An acidic protein surface poses a double problem for a binder. Its carboxylates are costly to strip of water unless they receive charged or polar partners, while the hydrocarbon side chains between them call for a close, nonpolar fit. The target here, a DUF1292 domain-containing protein from Peptoniphilaceae, presents both kinds of surface side by side.

The target sequence, which may be one domain of the protein: MQRQLFYDEDGNAVEFIVKAKFSINEIDYVAMVPVDDIEPLVYILKIDLDDNGNEILLGIDDDELEEAIEVYEELIKDKLQ

The starting binder, an antibody Fv: VH: EVQLVESGGGLVQPGRSLRLSCAASGFTFSDYRMNWVRQAPGKGLEWVSGINKDGTRTSYADSVQGRFTISRDNGKNSLYLQMNSLRAEDTALYFCAKKEFTILNTGGLDVWGQGTMVTVSS VL: QSELTQPRSVSGSPGQSVTISCTGSSSFPSLVGIFHWYQQHPGKAPKLLISGNNNRQSGVPDRFSGSKSGNTASLTISGLQAEDEADYYCQSRNYKKKARVFGTGTDVTVL

Predicted structure:
Amino acid sequence: MQRQLFYDEDGNAVEFIVKAKFSINEIDYVAMVPVDDIEPLVYILKIDLDDNGNEILLGIDDDELEEAIEVYEELIKDKLQ
Amino acid sequence: EVQLVESGGGLVQPGRSLRLSCAASGFTFSDYRMNWVRQAPGKGLEWVSGINKDGTRTSYADSVQGRFTISRDNGKNSLYLQMNSLRAEDTALYFCAKKEFTILNTGGLDVWGQGTMVTVSS
Amino acid sequence: QSELTQPRSVSGSPGQSVTISCTGSSSFPSLVGIFHWYQQHPGKAPKLLISGNNNRQSGVPDRFSGSKSGNTASLTISGLQAEDEADYYCQSRNYKKKARVFGTGTDVTVL
Repeated sequence: MQRQLFYDEDGNAVEFIVKAKFSINEIDYVAMVPVDDIEPLVYILKIDLDDNGNEILLGIDDDELEEAIEVYEELIKDKLQ
Repeated sequence: EVQLVESGGGLVQPGRSLRLSCAASGFTFSDYRMNWVRQAPGKGLEWVSGINKDGTRTSYADSVQGRFTISRDNGKNSLYLQMNSLRAEDTALYFCAKKEFTILNTGGLDVWGQGTMVTVSS
Repeated sequence: QSELTQPRSVSGSPGQSVTISCTGSSSFPSLVGIFHWYQQHPGKAPKLLISGNNNRQSGVPDRFSGSKSGNTASLTISGLQAEDEADYYCQSRNYKKKARVFGTGTDVTVL
């Protein structure tokens, strides 16, 4: 079970479980849920590289999210078969 | 001071056109998604349209699709709504609103103008 | 056929708590269900109170709190004050229609 640490706007550490990684037109995304959350709320971020070549997670706007969530939904349906 | 000021409202006949403007100040306009939201007299809020930060992607409520066009000019810090084929049900106070950015896309509409009134009546 | 339904009105006396619900219709997509809450006094523009289900905006008193369970978001006002008398709207996105949706609105009355 892959885990990812993230800091909220108040600086509190929040741990996430990675549910999926996928690409759309060579742009990489991660779908994740908070570790302590029983509710199925999914967050999707873009994976990019910083100036030093390290992976970073970037926020995405509404249009990009709408495309990404459609792909994620298809991945979930395939896994549930 | 972060501010949005709408203009261009007025009284128009059904079937006519009107162009709304929204002037932004006090923030880097080109960094943010922008929206139009309307409120008919005595009624609730209705989202009308949204546009991404560089203007390359737009979205519309079903009620205005094909009649309204959202656009922005980042060089003029301005948002626009071209409203064609106006109907009586388009009568409303039209607000310009800025979406806040958050990395988890959890942001709401954090800055609003005071609105400009559009009345569509014979 | 409202996509996000709120009670038409709620009321309470000063110092009491009131809770406003916002329930998505059975067809409203909820996978990335993020709800926001707005306050609107008569003749004024809406003001963002809560974003991201439970994040209070700067300058919003801590008597306002938000939560979400399933397809229902809730705004709670504890310690109700006269200035809390206003209309309140939830908002979320319908990512299948690529649209934002406001709830039907709730008139809060302070008795």

All structures and binding outcomes here are computed, not measured. Binder residues carry H: or L: for the heavy or light chain, target residues have no prefix, and numbering is sequential along each chain.

In the starting model, H:Arg33, H:Arg57, H:Lys99 and L:Arg100 form salt bridges with an acidic patch comprising Asp61, Asp62, Asp63 and Glu67. CDR-H3 reaches the target's strands, while CDR-L1 and CDR-L3 meet the helix bearing Ile69 and Glu73. Each mutant is built on, and compared with, the current lead, meaning the best design so far.

## Mutant 1: CDR-H3 and CDR-L1

In this model, H:Thr102Phe/H:Ile103Gly/L:Leu31Arg appears to leave the binder far worse at binding the target.

In the lead, H:Thr102 grazes Glu9 and H:Ile103 rests against Phe6. L:Leu31 lies among Val42, Ile69, Tyr72 and Glu73, with a backbone hydrogen bond to Val42. The mutant cannot be placed reliably on the target, so its contacts are unknown. Removing one hydrophobic side chain and giving another position a charge could both hurt, but this mutant does not separate the effects.

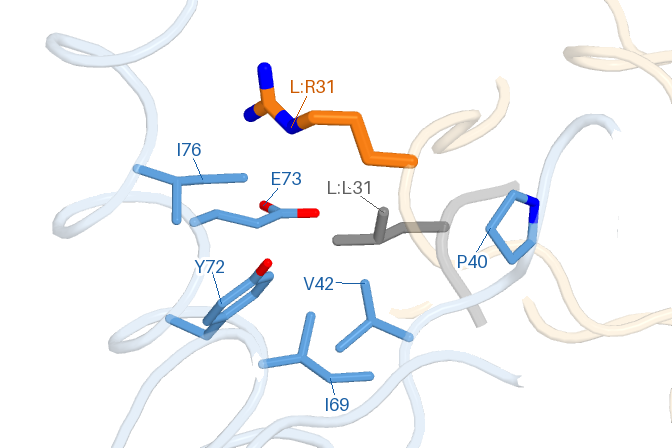
L:Leu31Arg near Val42, Ile69, Tyr72 and Glu73, with the old side chain gray, the new one orange and target residues blue. Only one of the repeated predictions is pictured each time, with dashes for its possible hydrogen bonds; only those that persist from model to model count as bonds in the text.

## Mutant 2: lysine in CDR-H3

With H:Leu104Lys, the binder is predicted to bind far less avidly.

The leucine covers Tyr43 and Leu45 on a target strand, whereas the lysine variant yields no dependable complex. Lysine has a long hydrocarbon stem, but its charged tip is probably expensive to bury here. Even on an acidic target, a positive charge needs a partner close by.

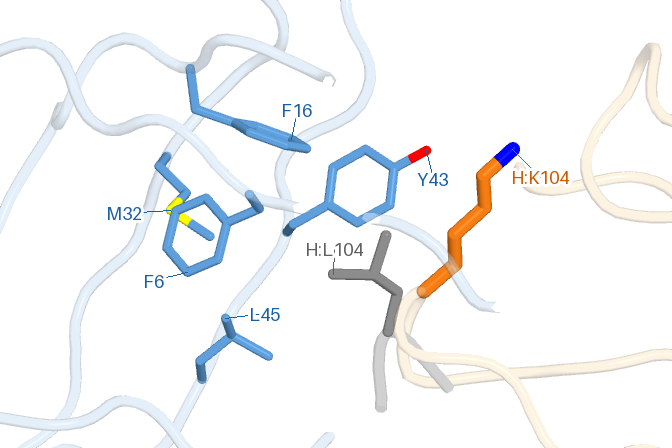
H:Leu104Lys beside the target's Phe6, Tyr43 and Leu45.

## Mutant 3: CDR-H3, CDR-L1 and CDR-L3

Following H:Lys99Arg/L:Leu31Ile/L:Arg93Leu, the target is expected to be bound far worse than by the current lead.

H:Lys99 originally forms a salt bridge with Asp62, L:Leu31 sits between Val42 and the helix, and L:Arg93 only brushes Leu65. The new arrangement is too uncertain to read. Arginine keeps lysine's charge in a bulkier group, isoleucine branches nearer the backbone than leucine, and L:Arg93Leu removes a positive charge. Any of these might be responsible.

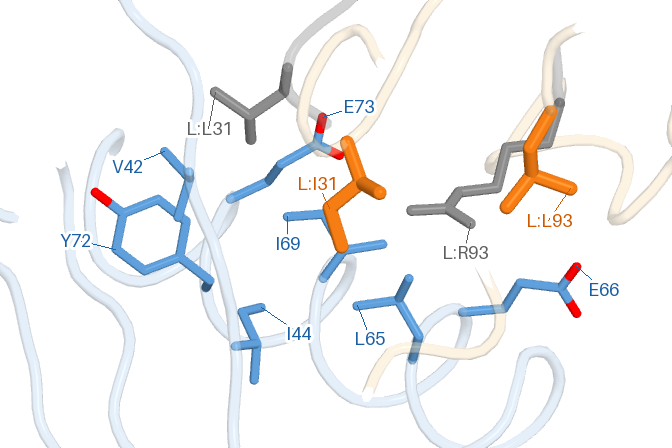
L:Leu31Ile and L:Arg93Leu, overlaid on the lead's pose, near Val42, Leu65, Ile69 and Tyr72.

## Mutant 4: a longer amide

In this model, H:Asn105Gln appears to make the binder much poorer at binding the target.

This CDR-H3 asparagine hydrogen-bonds to Asp62 and the backbone of Ile60 while leaning on Leu65. With glutamine, no trustworthy binding geometry emerges. The amide is the same, so the likely problem is reach: an extra methylene could carry it past its partners.

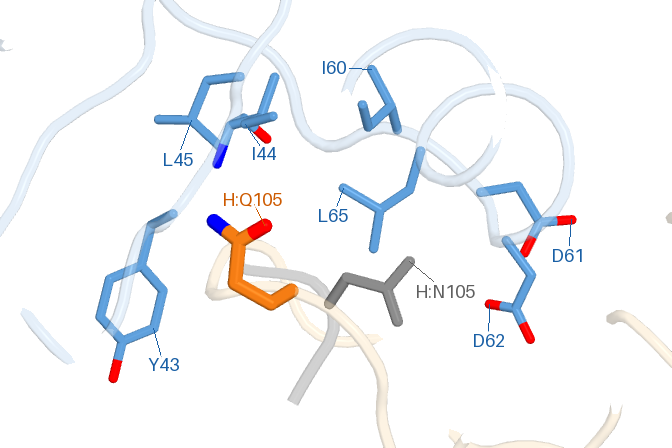
H:Asn105Gln, overlaid on the lead's pose, with Ile60, Asp62 and Leu65.

## Mutant 5: asparagine in CDR-H3

With H:Leu104Asn, the prediction is that the binder may well bind far less avidly.

Asparagine is close to leucine in size but polar, and the model cannot say what replaces the packing against Tyr43 and Leu45. Since a neutral amide and a charged lysine both do badly, the shared cause is probably the loss of a nonpolar surface that fits this strand.

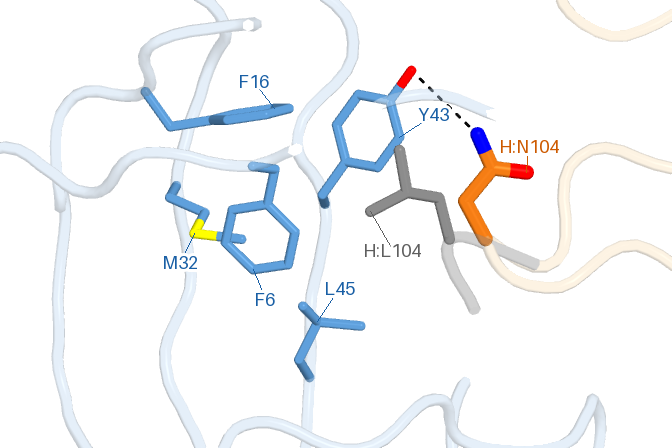
H:Leu104Asn facing Phe6, Tyr43 and Leu45 of the target.

## Mutant 6: CDR-H3 and CDR-L3

Following H:Ile103Val/L:Lys96Gln/L:Ala99His, computed binding is far worse than that of the current lead.

H:Ile103 contacts Phe6 in the lead, while L:Lys96 and L:Ala99 merely skim Glu73 and Glu66, respectively. The mutant has no well-defined position on the target. A shorter hydrophobic side chain, a lost charge and added bulk are all possible causes, and none is tested alone.

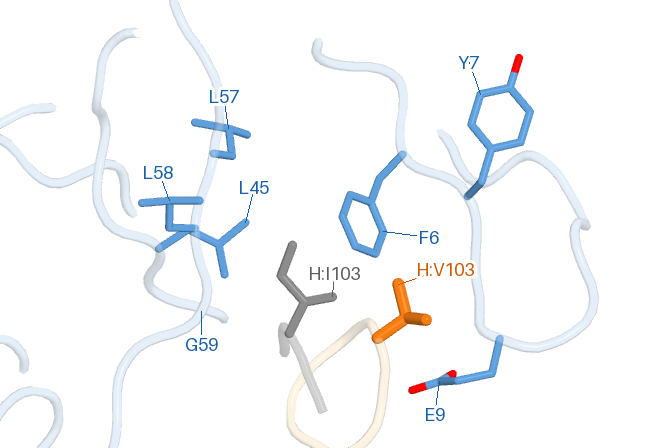
H:Ile103Val, superimposed on the lead's pose, near Phe6, Leu45 and Gly59.

## Mutant 7: isoleucine in CDR-L2

In this model, L:Asn53Ile appears to leave the binder better at binding the target.

The asparagine hardly reaches Leu41, in a target loop, whereas isoleucine settles against it. Giving that leucine a hydrocarbon neighbour plausibly buries more nonpolar surface. This mutant becomes the current lead.

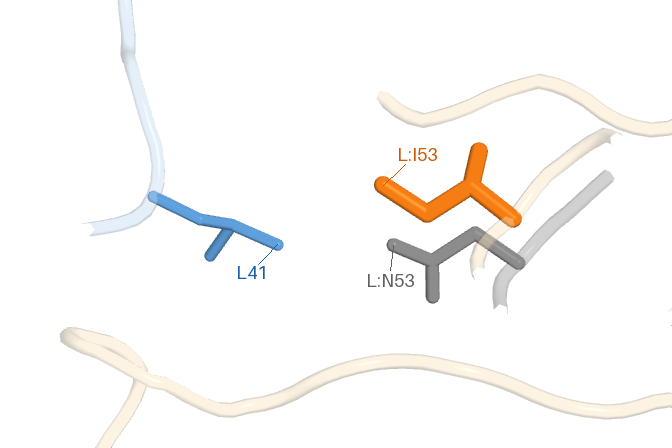
L:Asn53Ile next to the target's Leu41.

## Mutant 8: alanine, glycine and arginine

With H:Asn105Ala/L:Leu31Gly/L:Ile34Arg, the binder is expected to hold the target far less avidly.

Alanine cannot make the side-chain hydrogen bonds of H:Asn105, and glycine lacks the bulk that L:Leu31 sets against Val42 and the helix. Also in CDR-L1, arginine brings charge to where L:Ile34 meets Leu41 and Tyr43. Each change could be harmful, and there is no credible complex to help distinguish them.

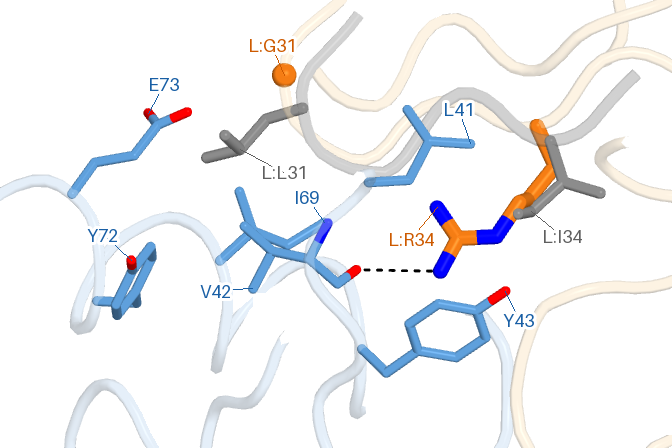
L:Leu31Gly and L:Ile34Arg with Leu41, Val42, Tyr43 and Ile69.

## Mutant 9: glycine in CDR-H3

Following H:Ile103Gly, the target is predicted to be bound far worse than by the current lead.

The isoleucine lies against Phe6 and Gly59 in this lead, and without it the binder's placement becomes uncertain. Glycine probably both removes packing and loosens the loop. This substitution from mutant 1 is therefore damaging by itself, although that does not clear its companions there.

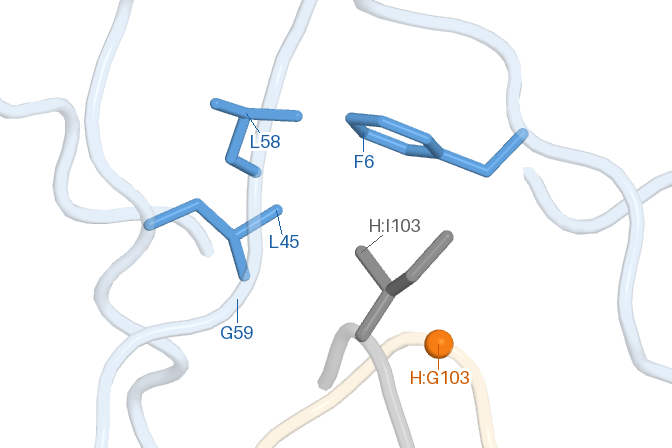
H:Ile103Gly beside Phe6, Leu45, Leu58 and Gly59.

## Mutant 10: lysine in CDR-H1

In this model, H:Arg33Lys appears to weaken binding greatly.

The arginine forms salt bridges with Asp61, Asp62 and Asp63, where a target loop enters a helix. The lysine variant gives no reliable contacts to compare. Charge is conserved, which suggests that the broad guanidinium group matters because it can engage neighbouring carboxylates at once.

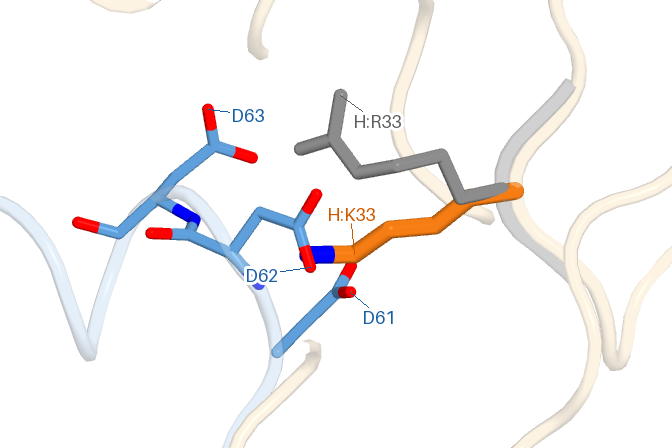
H:Arg33Lys, overlaid on the lead's pose, at Asp61, Asp62 and Asp63.

## Mutant 11: threonine in CDR-H2

With H:Lys53Thr, the modelled binder may well bind far less avidly.

H:Lys53 has no consistent partner on the target, and the mutant's orientation is unresolved, so the contacts do not explain this result. Weaker long-range attraction to the acidic surface is one possibility.

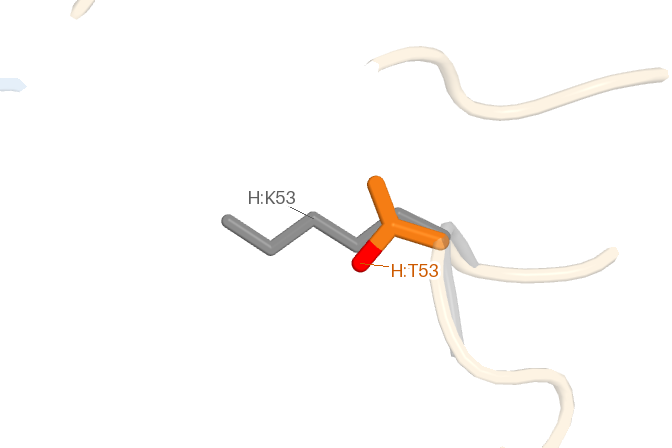
H:Lys53Thr, superimposed on the lead's pose, with no target residue near enough to draw.

## Mutant 12: an aromatic ring in CDR-L1

Following L:Val32Phe, the target is expected to be bound better than by the current lead.

Valine contacts Val42 and Ile69. Phenylalanine keeps both and extends to Ile44 and Tyr72, spanning the hydrophobic surface between strand and helix. Its neighbour L:Leu31 gives up packing against Val42, Tyr72 and Glu73, but the ring's wider coverage seems to outweigh that loss. The new lead carries L:Val32Phe/L:Asn53Ile.

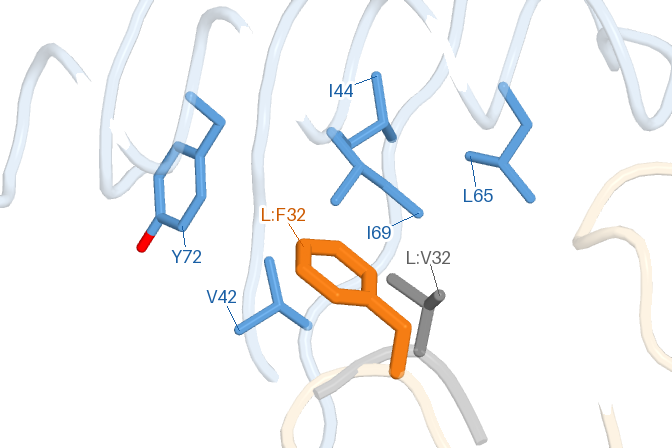
L:Val32Phe among Val42, Ile44, Leu65, Ile69 and Tyr72.

## Mutant 13: CDR-L1 and CDR-L2

In this model, L:Pro29Asn/L:Gly33Leu/L:Ile53Asn appears to make the binder better at binding the target.

Where proline has no lasting contact, L:Asn29 hydrogen-bonds to Glu73. Positions L:33 and L:53 only graze Leu41 both before and after, so the isoleucine's packing from mutant 7 has already faded when it reverts. Elsewhere, L:Leu31 gains packing against Pro40 and Val42, framework residue L:Lys68 meets Glu39, and L:Lys98 loses a salt bridge to Glu70.

Replacing a proline and a glycine may reshape CDR-L1, but no single substitution can take the credit. All three pass into the new lead, alongside L:Phe32.

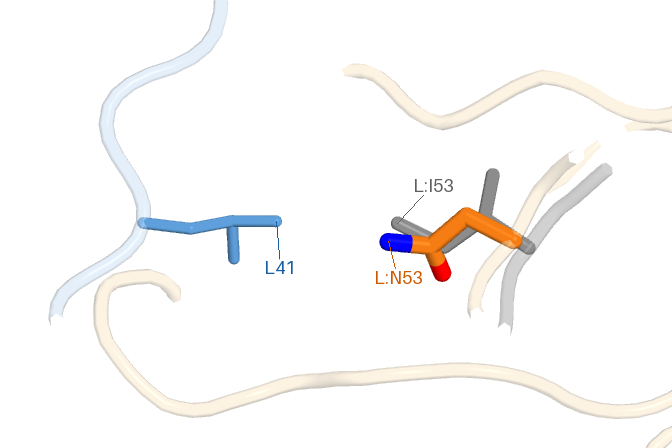
L:Ile53Asn beside the target's Leu41.

## Mutant 14: CDR-H1, CDR-L1 and CDR-L3

With H:Arg33Lys/L:Ser30Ile/L:Tyr95Lys, the binder is predicted to bind far less avidly.

H:Lys33 keeps the salt bridge to Asp62 but loses those to Asp61 and Asp63, consistent with the reading of mutant 10. L:Ser30 skims Glu39, Pro40 and Leu41, and isoleucine skims only Leu41. L:Lys95 forms a salt bridge with Glu73, replacing the tyrosine's hydrogen bond to it and its packing against Ile69 and Glu73. L:Lys68 also stops resting against Glu39 and Leu41. H:Arg33Lys probably contributes, given its earlier effect alone, while the others' shares are unknown.

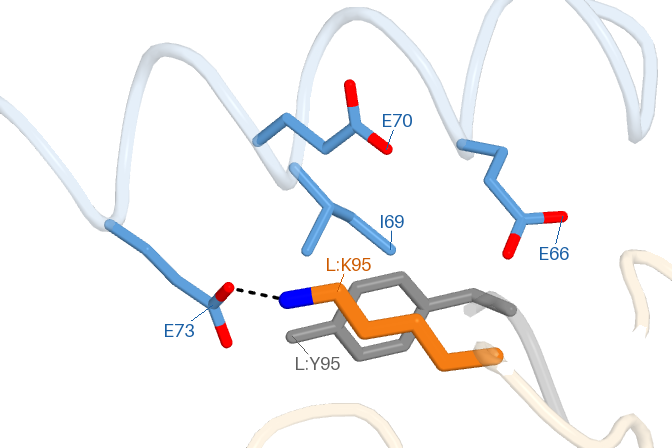
L:Tyr95Lys near Glu66, Ile69, Glu70 and Glu73.

## Mutant 15: arginine in CDR-H3

Following H:Thr102Arg, the target is expected to be bound about as well as by the current lead.

Threonine scarcely reaches Glu9, whereas arginine lies along it and forms salt bridges with Glu9 and Asp10. The cost of desolvating these charges and restraining a long side chain may cancel the gain. The substitution is not carried forward.

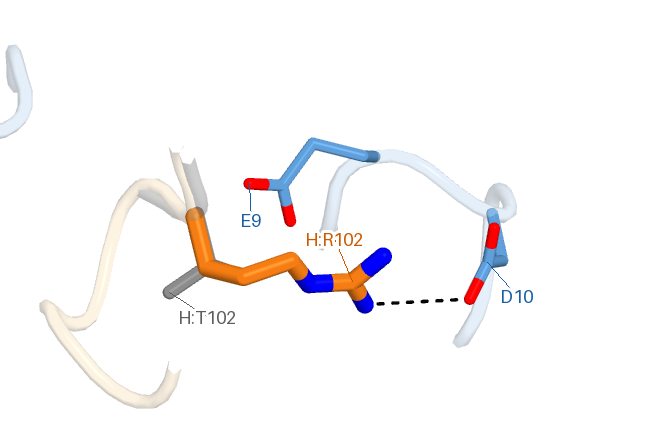
H:Thr102Arg with the target's Glu9 and Asp10.

## The resulting design

Mutant 13 is the best of the series, with a confidently modelled interface and far better predicted binding than the start. Because L:Asn53 is restored, it differs from the start only by L:Pro29Asn/L:Val32Phe/L:Gly33Leu.

Its sequence: VH: EVQLVESGGGLVQPGRSLRLSCAASGFTFSDYRMNWVRQAPGKGLEWVSGINKDGTRTSYADSVQGRFTISRDNGKNSLYLQMNSLRAEDTALYFCAKKEFTILNTGGLDVWGQGTMVTVSS VL: QSELTQPRSVSGSPGQSVTISCTGSSSFNSLFLIFHWYQQHPGKAPKLLISGNNNRQSGVPDRFSGSKSGNTASLTISGLQAEDEADYYCQSRNYKKKARVFGTGTDVTVL

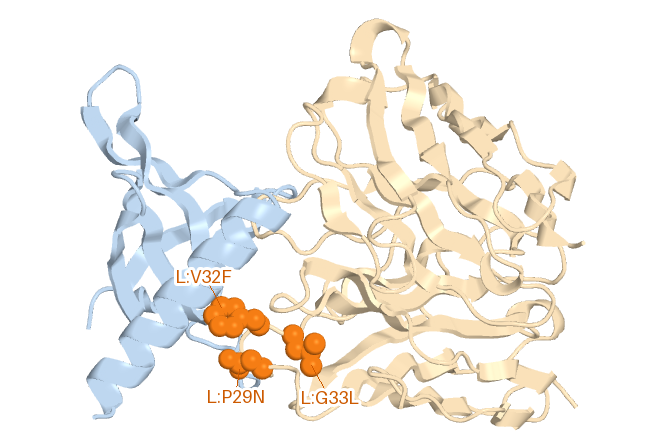
The whole final complex, with the target pale blue, the binder pale orange and side chains that differ from the start as orange spheres.

## What this target wants

At the acidic patch, the predictions favor polar groups of a particular shape: arginine at H:33 to span Asp61 to Asp63, and the short amide of H:Asn105 to reach Ile60 and Asp62. H:Arg57, H:Lys99, L:Arg93 and L:Arg100 add salt bridges in the final model, though none is tested alone.

On the nonpolar surface, they favor aliphatic side chains at H:103 and H:104, against Phe6, Tyr43 and Leu45, and an aromatic ring at L:32 between strand and helix. L:Leu31 packing, and hydrogen bonds from L:Asn29 and L:Tyr95 to Glu73, also belong to the preferred interface, although their evidence comes from combined substitutions.

The predictions argue against polar residues at H:104, glycine at H:103, and seemingly conservative swaps such as H:Arg33Lys and H:Asn105Gln. They also favor keeping H:Lys53 despite its lack of a steady contact, while extra salt bridges to Glu9 and Asp10 bring no clear computed benefit.